Shaping a nanobody against HypA

The target is hydrogenase maturation factor HypA from Moorella glycerini: MNCMHELALMQGILDVVTKNAHSYGLRRITKIKLVIGKLRAVVPDSLEFCFTTLKEDIPLIAQGELEVEIKEIEGSCRRCSHQFLVEGYRFRCPQCECTDVDIVSGSELYVDYIEGD

The starting nanobody, numbered sequentially along its chain, is: QVQLQESGGGLVQAGGSLRLSCAASGNTLSKNDVGWYRQAPGKEREFVAGINFLGSTDYADSVKGRFTISRDNAKNTVYLQMNSLKPEDTAVYYCAVSRIDLGPDIGLKEYWGQGTQVTVSS

Co-folded model of the target and the binder:
């Protein structure tokens, strides 16, 4: 949907990843693994498109692949401490029906690892 | 968000050995830079040993030849083998992993475990 959001994110990712790879003396990056929580509202297909487009101008990554793992939203009920997957963005404890829920997963946004030689 | 769990600490006589373990889910420890640090009472936390994602190791001068860091990629676990322990090795030992975070400030960030106590008696 909003490709400018994913474009800015991907540019930032590639900037940091290339600096990190250069510090290790890598000649190329073959894979970038991202972990992104559902609450970040990132569209995976848009992110992949941005990666494919931007990598063409970066020899270090030009032949690299992007792998994206999407983390589900997990909540913890403040009333009964039950942990559960949040389905359909409904923040309601399935055990006690309480809506006072802490979010314990789903906000992730990081590079899990890179591969290269 | 990175959940690291140290284990293997305890009480040991001088000259003895211990092996510390640091475990995490996924590939976080197998594909990133991992380090062991320690903090004795009243002192600042200090570097002990590290292994980068390419497998290169580094050690503080005070532990060279006595401590060995290693990594088991299949178990996503990093070890610190501590031999010839001395009373001055007494400290809480922490493992830490460096990871690129993409939050509001994109950058390299360190994540720490809870620590495991090592006590070396004379």
């Amino acid at each position: 949907m909003n490709c400018m959001h994913e474009l800015a994110l991907m540019q930032g990712i590639l900037d940091v990843v290339t600096k990190n790879a250069h510090s290790y003396g890598l000649r190329r990056i073959t894979k970038i693994k991202l972990v992104i929580g559902k609450l970040r509202a990132v569209v995976p297909d848009s992110l992949e498109f941005c990666f494919t487009t931007l990598k063409e101008d970066i020899p270090l990554i030009a032949q690299g692949e992007l792998e994206v793992e999407i983390k589900e939203i997990e909540g913890s009920c403040r009333r009964c401490s039950h942990q559960f997957l949040v389905e359909g963005y409904r923040f309601r404890c399935p055990q006690c029906e309480c809506t006072d829920v802490d979010i314990v997963s789903g906000s992730e946004l990081y590079v899990d690892y890179i591969e290269g030689d | 968000q990175v959940q690291l769990q140290e284990s293997g600490g305890g009480l040991v006589q001088a000259g003895g050995s211990l092996r510390l373990s640091c475990a995490a889910s996924g590939n976080t420890l197998s594909k990133n830079d991992v380090g062991w640090y320690r903090q004795a009472p009243g002192k600042e936390r200090e570097f002990v040993a590290g292994i980068n994602f390419l497998g290169s190791t580094d050690y503080a001068d005070s532990v060279k030849g006595r401590f060995t860091i290693s990594r088991d990629n299949a178990k996503n676990t990093v070890y610190l083998q501590m031999n010839s322990l001395k009373p001055e090795d007494t400290a809480v030992y922490y493992c830490a992993v460096s990871r690129i975070d993409l939050g509001p400030d994109i950058g390299l960030k360190e994540y720490w475990g809870q620590g495991t106590q090592v006590t070396v008696s004379s």

All structures and outcomes here are computed predictions, and none is confirmed by experiment.

Problem: The nanobody's Asn52 (CDR2) rests against target Tyr24, and its Leu108 (CDR3) grazes target Asn20. What does N52D/L108N do?

Solution: The pair is predicted to bind more tightly and becomes the working design. Asp52 only brushes Tyr24, while Asn108 hydrogen-bonds to Asn20. Pairing two amides plausibly helps, though the mutations' effects cannot be separated.

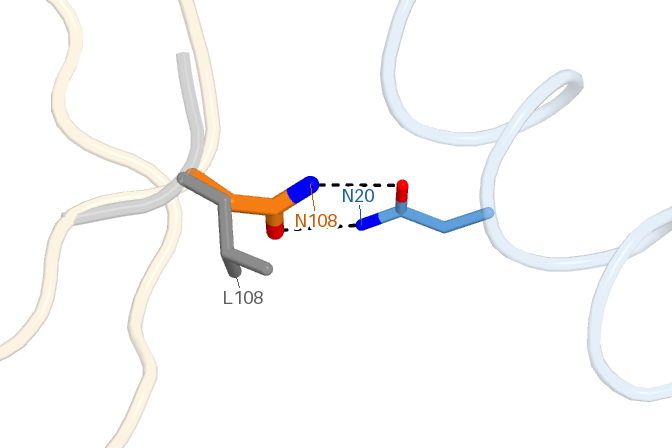
L108N beside target Asn20, with the old side chain gray, the new one orange and target residues blue. Each close-up shows one of several predicted models, with close polar atoms joined by dashes; some don't hold up in repeat predictions, and the text doesn't count them.

Problem: Gly107 in CDR3 lies just within reach of target Val16. How does G107F fare?

Solution: It is a far poorer predicted binder, with no reliable placement, and is dropped. The loop may need glycine's flexibility or lack room for a ring.

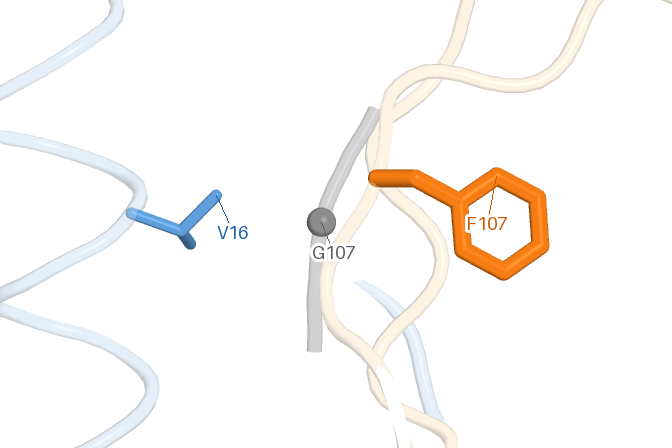
G107F with target Val16.

Problem: Lys31 in CDR1 leans on target Tyr113 and forms a salt bridge with Glu115. What follows from K31H?

Solution: Predicted affinity is essentially unchanged, and Lys31 stays. Histidine keeps the Tyr113 contact without the salt bridge, suggesting that this charge pair is dispensable here.

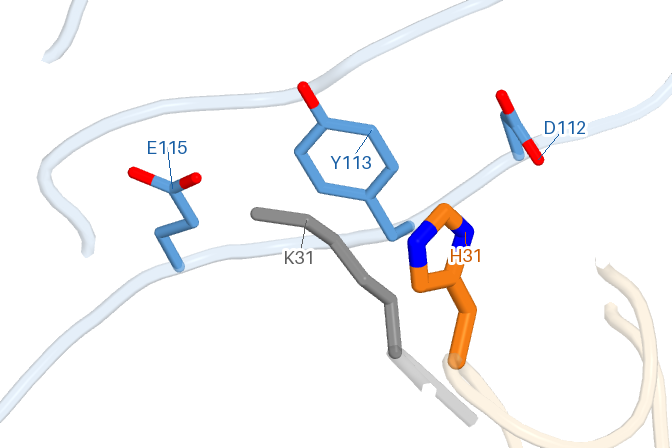
K31H with target Asp112, Tyr113 and Glu115.

Problem: Phe53 in CDR2 contacts target Tyr24, Leu26 and Ile114. What about F53L?

Solution: This step is expected to enhance affinity and is kept. Leucine retains only Tyr24, but in CDR1, Thr28 now hydrogen-bonds to target Asp112 and meets Tyr113, while Lys31 lies against Glu115. The smaller side chain may let CDR1 settle closer.

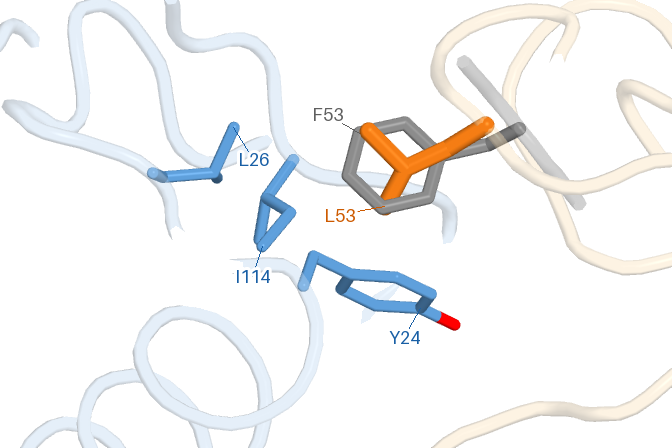
F53L with target Tyr24, Leu26 and Ile114.

Problem: Gly103 in CDR3 skims target Leu109. What does G103Y change?

Solution: Predicted binding stays about level, so glycine remains. Tyrosine lies against target Arg40 and Leu109, but the nanobody's Thr28 leaves Tyr113, perhaps offsetting the gain.

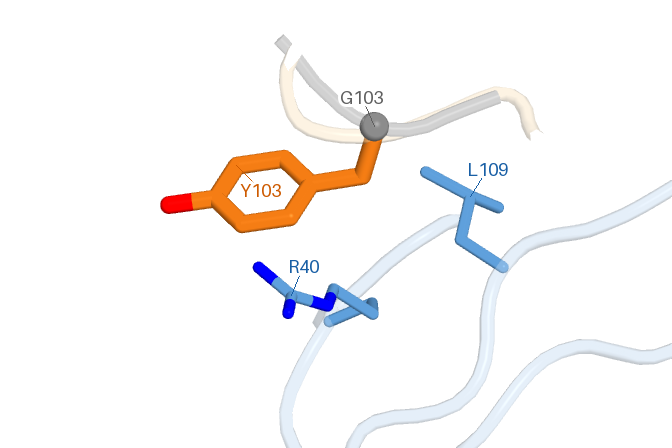
G103Y with target Arg40 and Leu109.

Problem: The nanobody's Thr28 engages target Asp112 and Tyr113, Leu53 meets Tyr24, and Arg99 in CDR3 rests on Tyr110. How does T28I/L53P/R99K compare?

Solution: The variant is predicted to bind much more weakly and is discarded. Pro53 keeps Tyr24, and Lys99 adds a salt bridge and hydrogen bond to Asp112, but Ile28 loses steady contact. The missing threonine hydroxyl or a proline-stiffened CDR2 could be responsible.

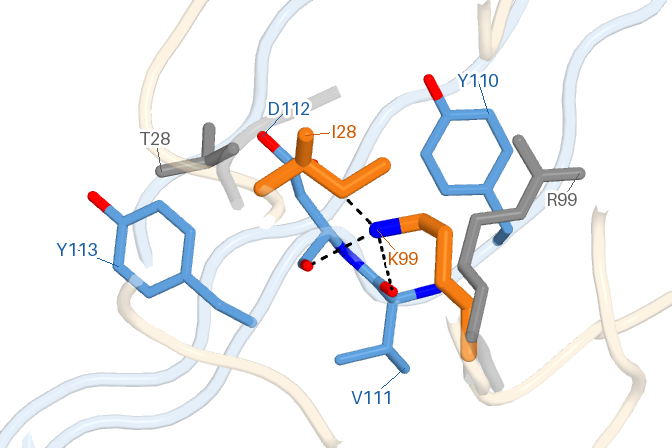
R99K and T28I with target Tyr110 through Tyr113.

Problem: In CDR1, Lys31 engages target Tyr113 and Glu115, Asn32 hydrogen-bonds to the Asp112 backbone, and Asp33 to Tyr24. What comes of K31L/N32R/D33W?

Solution: Expected affinity falls sharply, and the working design stands. No dependable pose emerges, probably because three polar contacts are disturbed together while bulk is added.

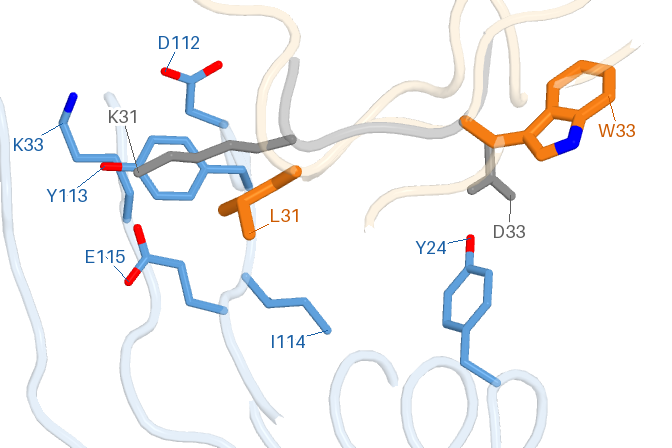
K31L and D33W, laid onto the earlier design's pose, with target Tyr24, Tyr113 and Glu115.

Problem: The nanobody's Leu54 contacts target Leu26, Ser56 has no consistent partner, and Gly103 skims Leu109. What does L54I/S56K/G103Y bring?

Solution: This is a better predicted binder and the new working design. Tyr103 again covers Arg40 and Leu109, Ile54 grazes Tyr24 and Leu26, and Lys56 finds no partner, while the nanobody's Thr28 loses its bond to Asp112. Since G103Y alone was neutral, the combination may matter, but the contacts do not show how.

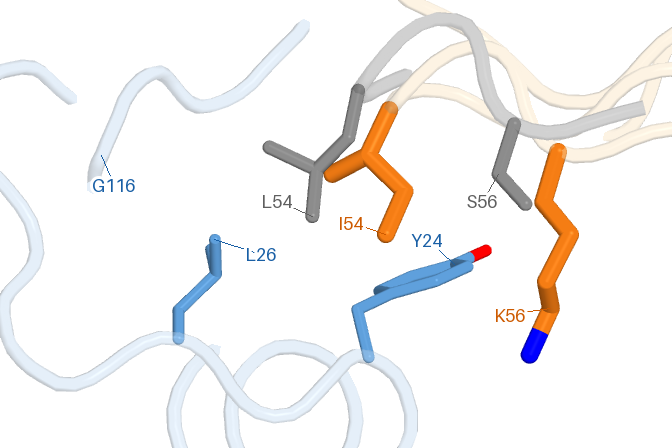
L54I and S56K with target Tyr24 and Leu26.

Problem: In CDR3, Ile100 contacts target Val16, Asn20 and Val111, and Leu102 contacts Ile13 and Leu109 through Val111. Their backbones hydrogen-bond to Val111 and Leu109, respectively. What happens with I100M/L102Q?

Solution: Predicted binding is far weaker, with no convincing docked arrangement, and both are rejected. This largely hydrophobic patch between helix and strand probably suits branched, nonpolar side chains better than flexible methionine and polar glutamine.

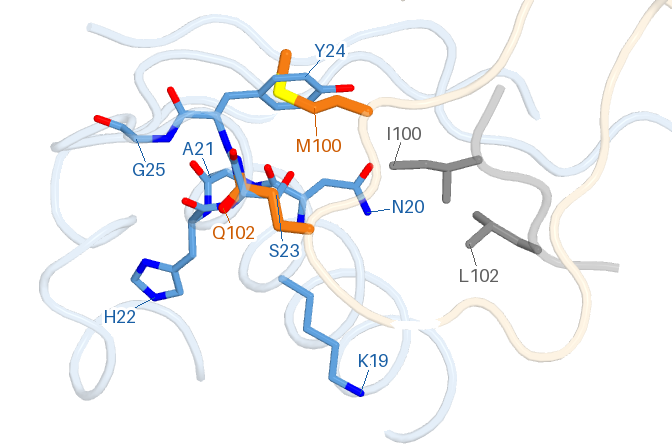
L102Q and I100M, laid onto the earlier design's pose, with target Lys19 through Gly25.

Problem: The nanobody's Asn27 brushes target Asp112, Arg99 rests on Tyr110, and Ile106 meets Gly12 and Val16. Where does N27I/R99K/I106L lead?

Solution: It is expected to reduce affinity greatly and is set aside. Lys99 again bridges to Asp112, but Ile27 has no stable partner and Leu106 leaves the helix, merely grazing Arg40. The nanobody's Asn32 and Asn108 also lose their hydrogen bonds, suggesting a shifted fit.

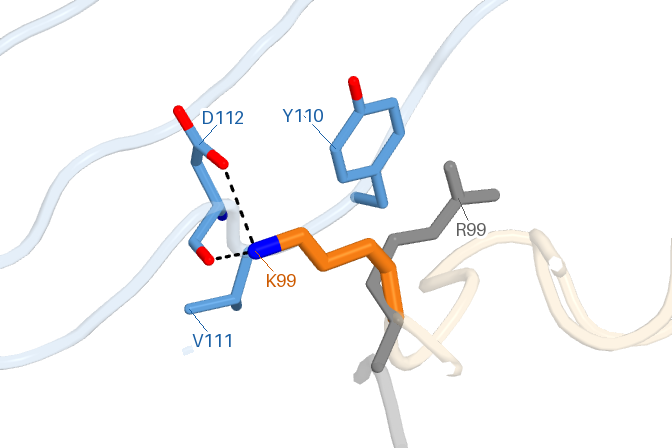
R99K with target Tyr110, Val111 and Asp112.

Problem: The nanobody's Lys31 engages target Tyr113 and Glu115, Arg99 meets Tyr110, and Asp101 lightly touches Leu109 and Tyr110. What of K31S/R99V/D101N?

Solution: A much poorer predicted binder results, so nothing carries forward. Its position on HypA is uncertain; shortening two long side chains may remove too much contact with the target strand.

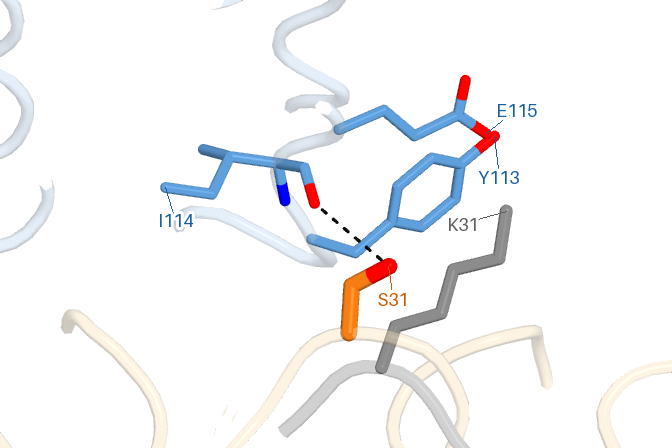
K31S with target Tyr113, Ile114 and Glu115.

Problem: The nanobody's Tyr103 covers target Arg40 and Leu109. What does the reversion Y103G do?

Solution: It is predicted to bind far more weakly, so tyrosine stays. Glycine keeps only a faint Leu109 contact. The ring thus appears important alongside Ile54 and Lys56, although it made little difference before they arrived.

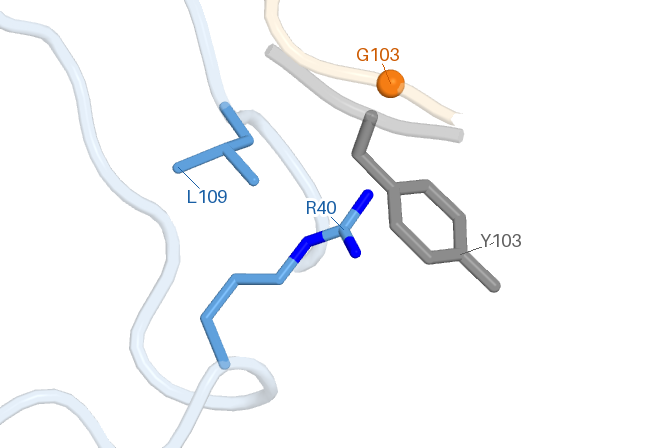
Y103G with target Arg40 and Leu109.

Problem: The nanobody's Lys31 pairs with target Glu115 beside Tyr113, and Leu53 meets Tyr24. How does K31H/L53W fare?

Solution: Expected affinity drops steeply, and neither is kept. His31 lacks the salt bridge, while Trp53 reaches Tyr24, Leu26 and Ile114, as phenylalanine did. Because K31H was neutral earlier and leucine outdid phenylalanine, bulk at 53 is the likelier cause.

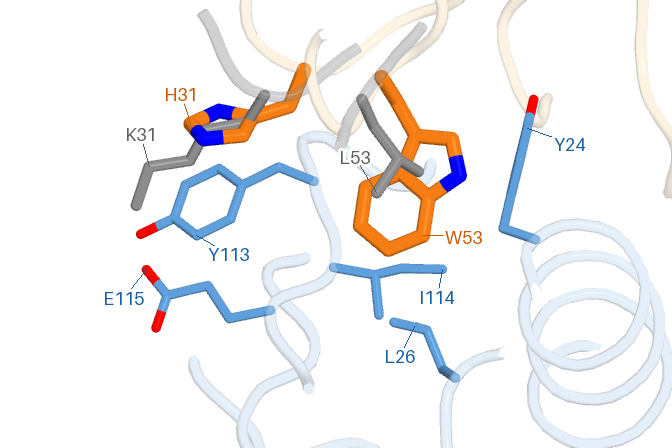
L53W and K31H with target Tyr24, Leu26 and Tyr113 through Glu115.

Problem: The nanobody's Leu102 sits among target Ile13, Leu109, Tyr110 and Val111, with Tyr103 against Arg40 and Leu109. What follows from L102F/Y103L?

Solution: The pair is a far poorer predicted binder and is dropped. No trustworthy pose is found. Phenylalanine may overfill the space at 102, and leucine may not replace the ring at 103.

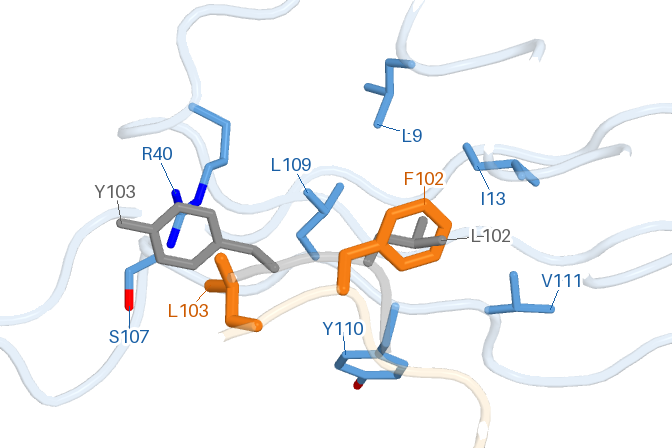
L102F and Y103L with target Ile13, Arg40 and Leu109 through Val111.

Problem: The nanobody's Lys56 has no regular partner, Tyr103 covers target Arg40 and Leu109, and Asn108 bonds to Asn20. What does K56S/Y103G/N108L produce?

Solution: Predicted binding weakens greatly, and the working design holds. Ser56 also lacks a partner, while the Arg40 contact and Asn20 hydrogen bond disappear. Y103G alone caused a large loss, so this says little about the other two.

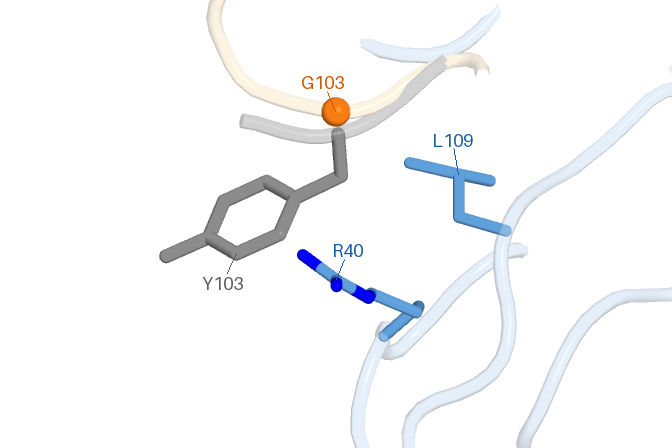
Y103G with target Arg40 and Leu109.

Problem: The nanobody's Asp52 now rests against target Tyr24, Arg99 against Tyr110, and Tyr103 against Arg40 and Leu109. What about D52S/R99Y/Y103V?

Solution: This step is expected to reduce affinity and is not adopted. Ser52 only skims Tyr24, Tyr99 adds Asp112, and Val103 keeps both partners. The nanobody's Thr28 regains bonding to Asp112, but Ile100 trades Asn20 for Val17 and Leu102 loses Val111, so CDR3 may sit less snugly.

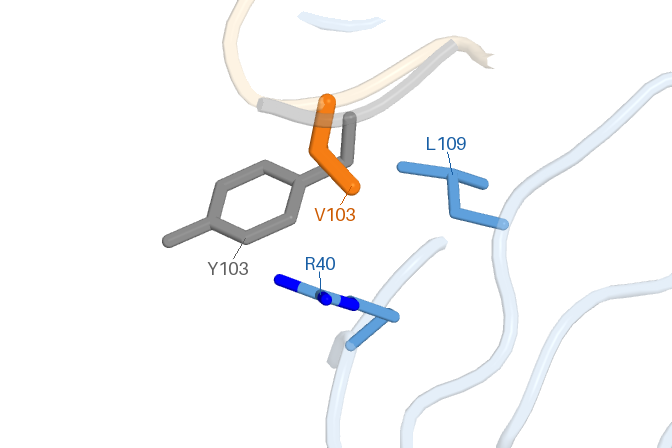
Y103V with target Arg40 and Leu109.

Problem: The nanobody's Lys31 still engages target Tyr113 and Glu115. What does K31I do?

Solution: It is predicted to bind much more weakly, and lysine remains. Isoleucine contacts Tyr113 and Ile114 but gives up Glu115. Histidine lost the salt bridge harmlessly in an earlier design, so isoleucine's nonpolar, branched shape may be the trouble, or the bridge may now matter more.

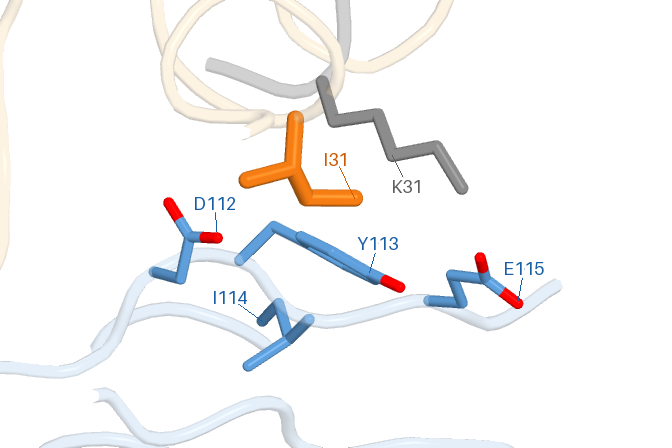
K31I with target Asp112 through Glu115.

The best design carries N52D/F53L/L54I/S56K/G103Y/L108N. It is a far better predicted binder than the start, with a moderately confident modelled interface.

Its sequence is: QVQLQESGGGLVQAGGSLRLSCAASGNTLSKNDVGWYRQAPGKEREFVAGIDLIGKTDYADSVKGRFTISRDNAKNTVYLQMNSLKPEDTAVYYCAVSRIDLYPDIGNKEYWGQGTQVTVSS

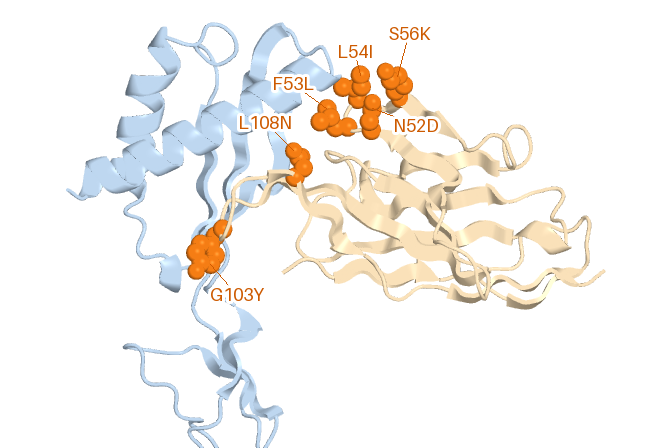
The final complex, with HypA pale blue, the nanobody pale orange and side chains differing from the start as orange spheres.

The predictions favor a CDR3 that pairs its backbone with HypA's strand at Leu109 and Val111, with branched hydrophobic Ile100, Leu102 and Ile106 reaching the neighboring helix. Around that core they favor Arg99 against target Tyr110, an aromatic Tyr103 over Arg40 and Leu109, Asn108 bonding to Asn20, and glycine at 107. In CDR1 they favor polar side chains: Lys31 by target Tyr113 and Glu115, Asn32 at the Asp112 backbone, and Asp33 at Tyr24. In CDR2, Asp52 and a medium-sized Leu53 also meet Tyr24. Several of these preferences rest only on combined mutations.

The predictions argue against large rings at nanobody positions 53 and 107, isoleucine at 31, and replacing the hydrophobic pair at 100 and 102. Extra contacts alone are a poor guide: both variants with a new salt bridge from Lys99 to target Asp112 are much poorer predicted binders.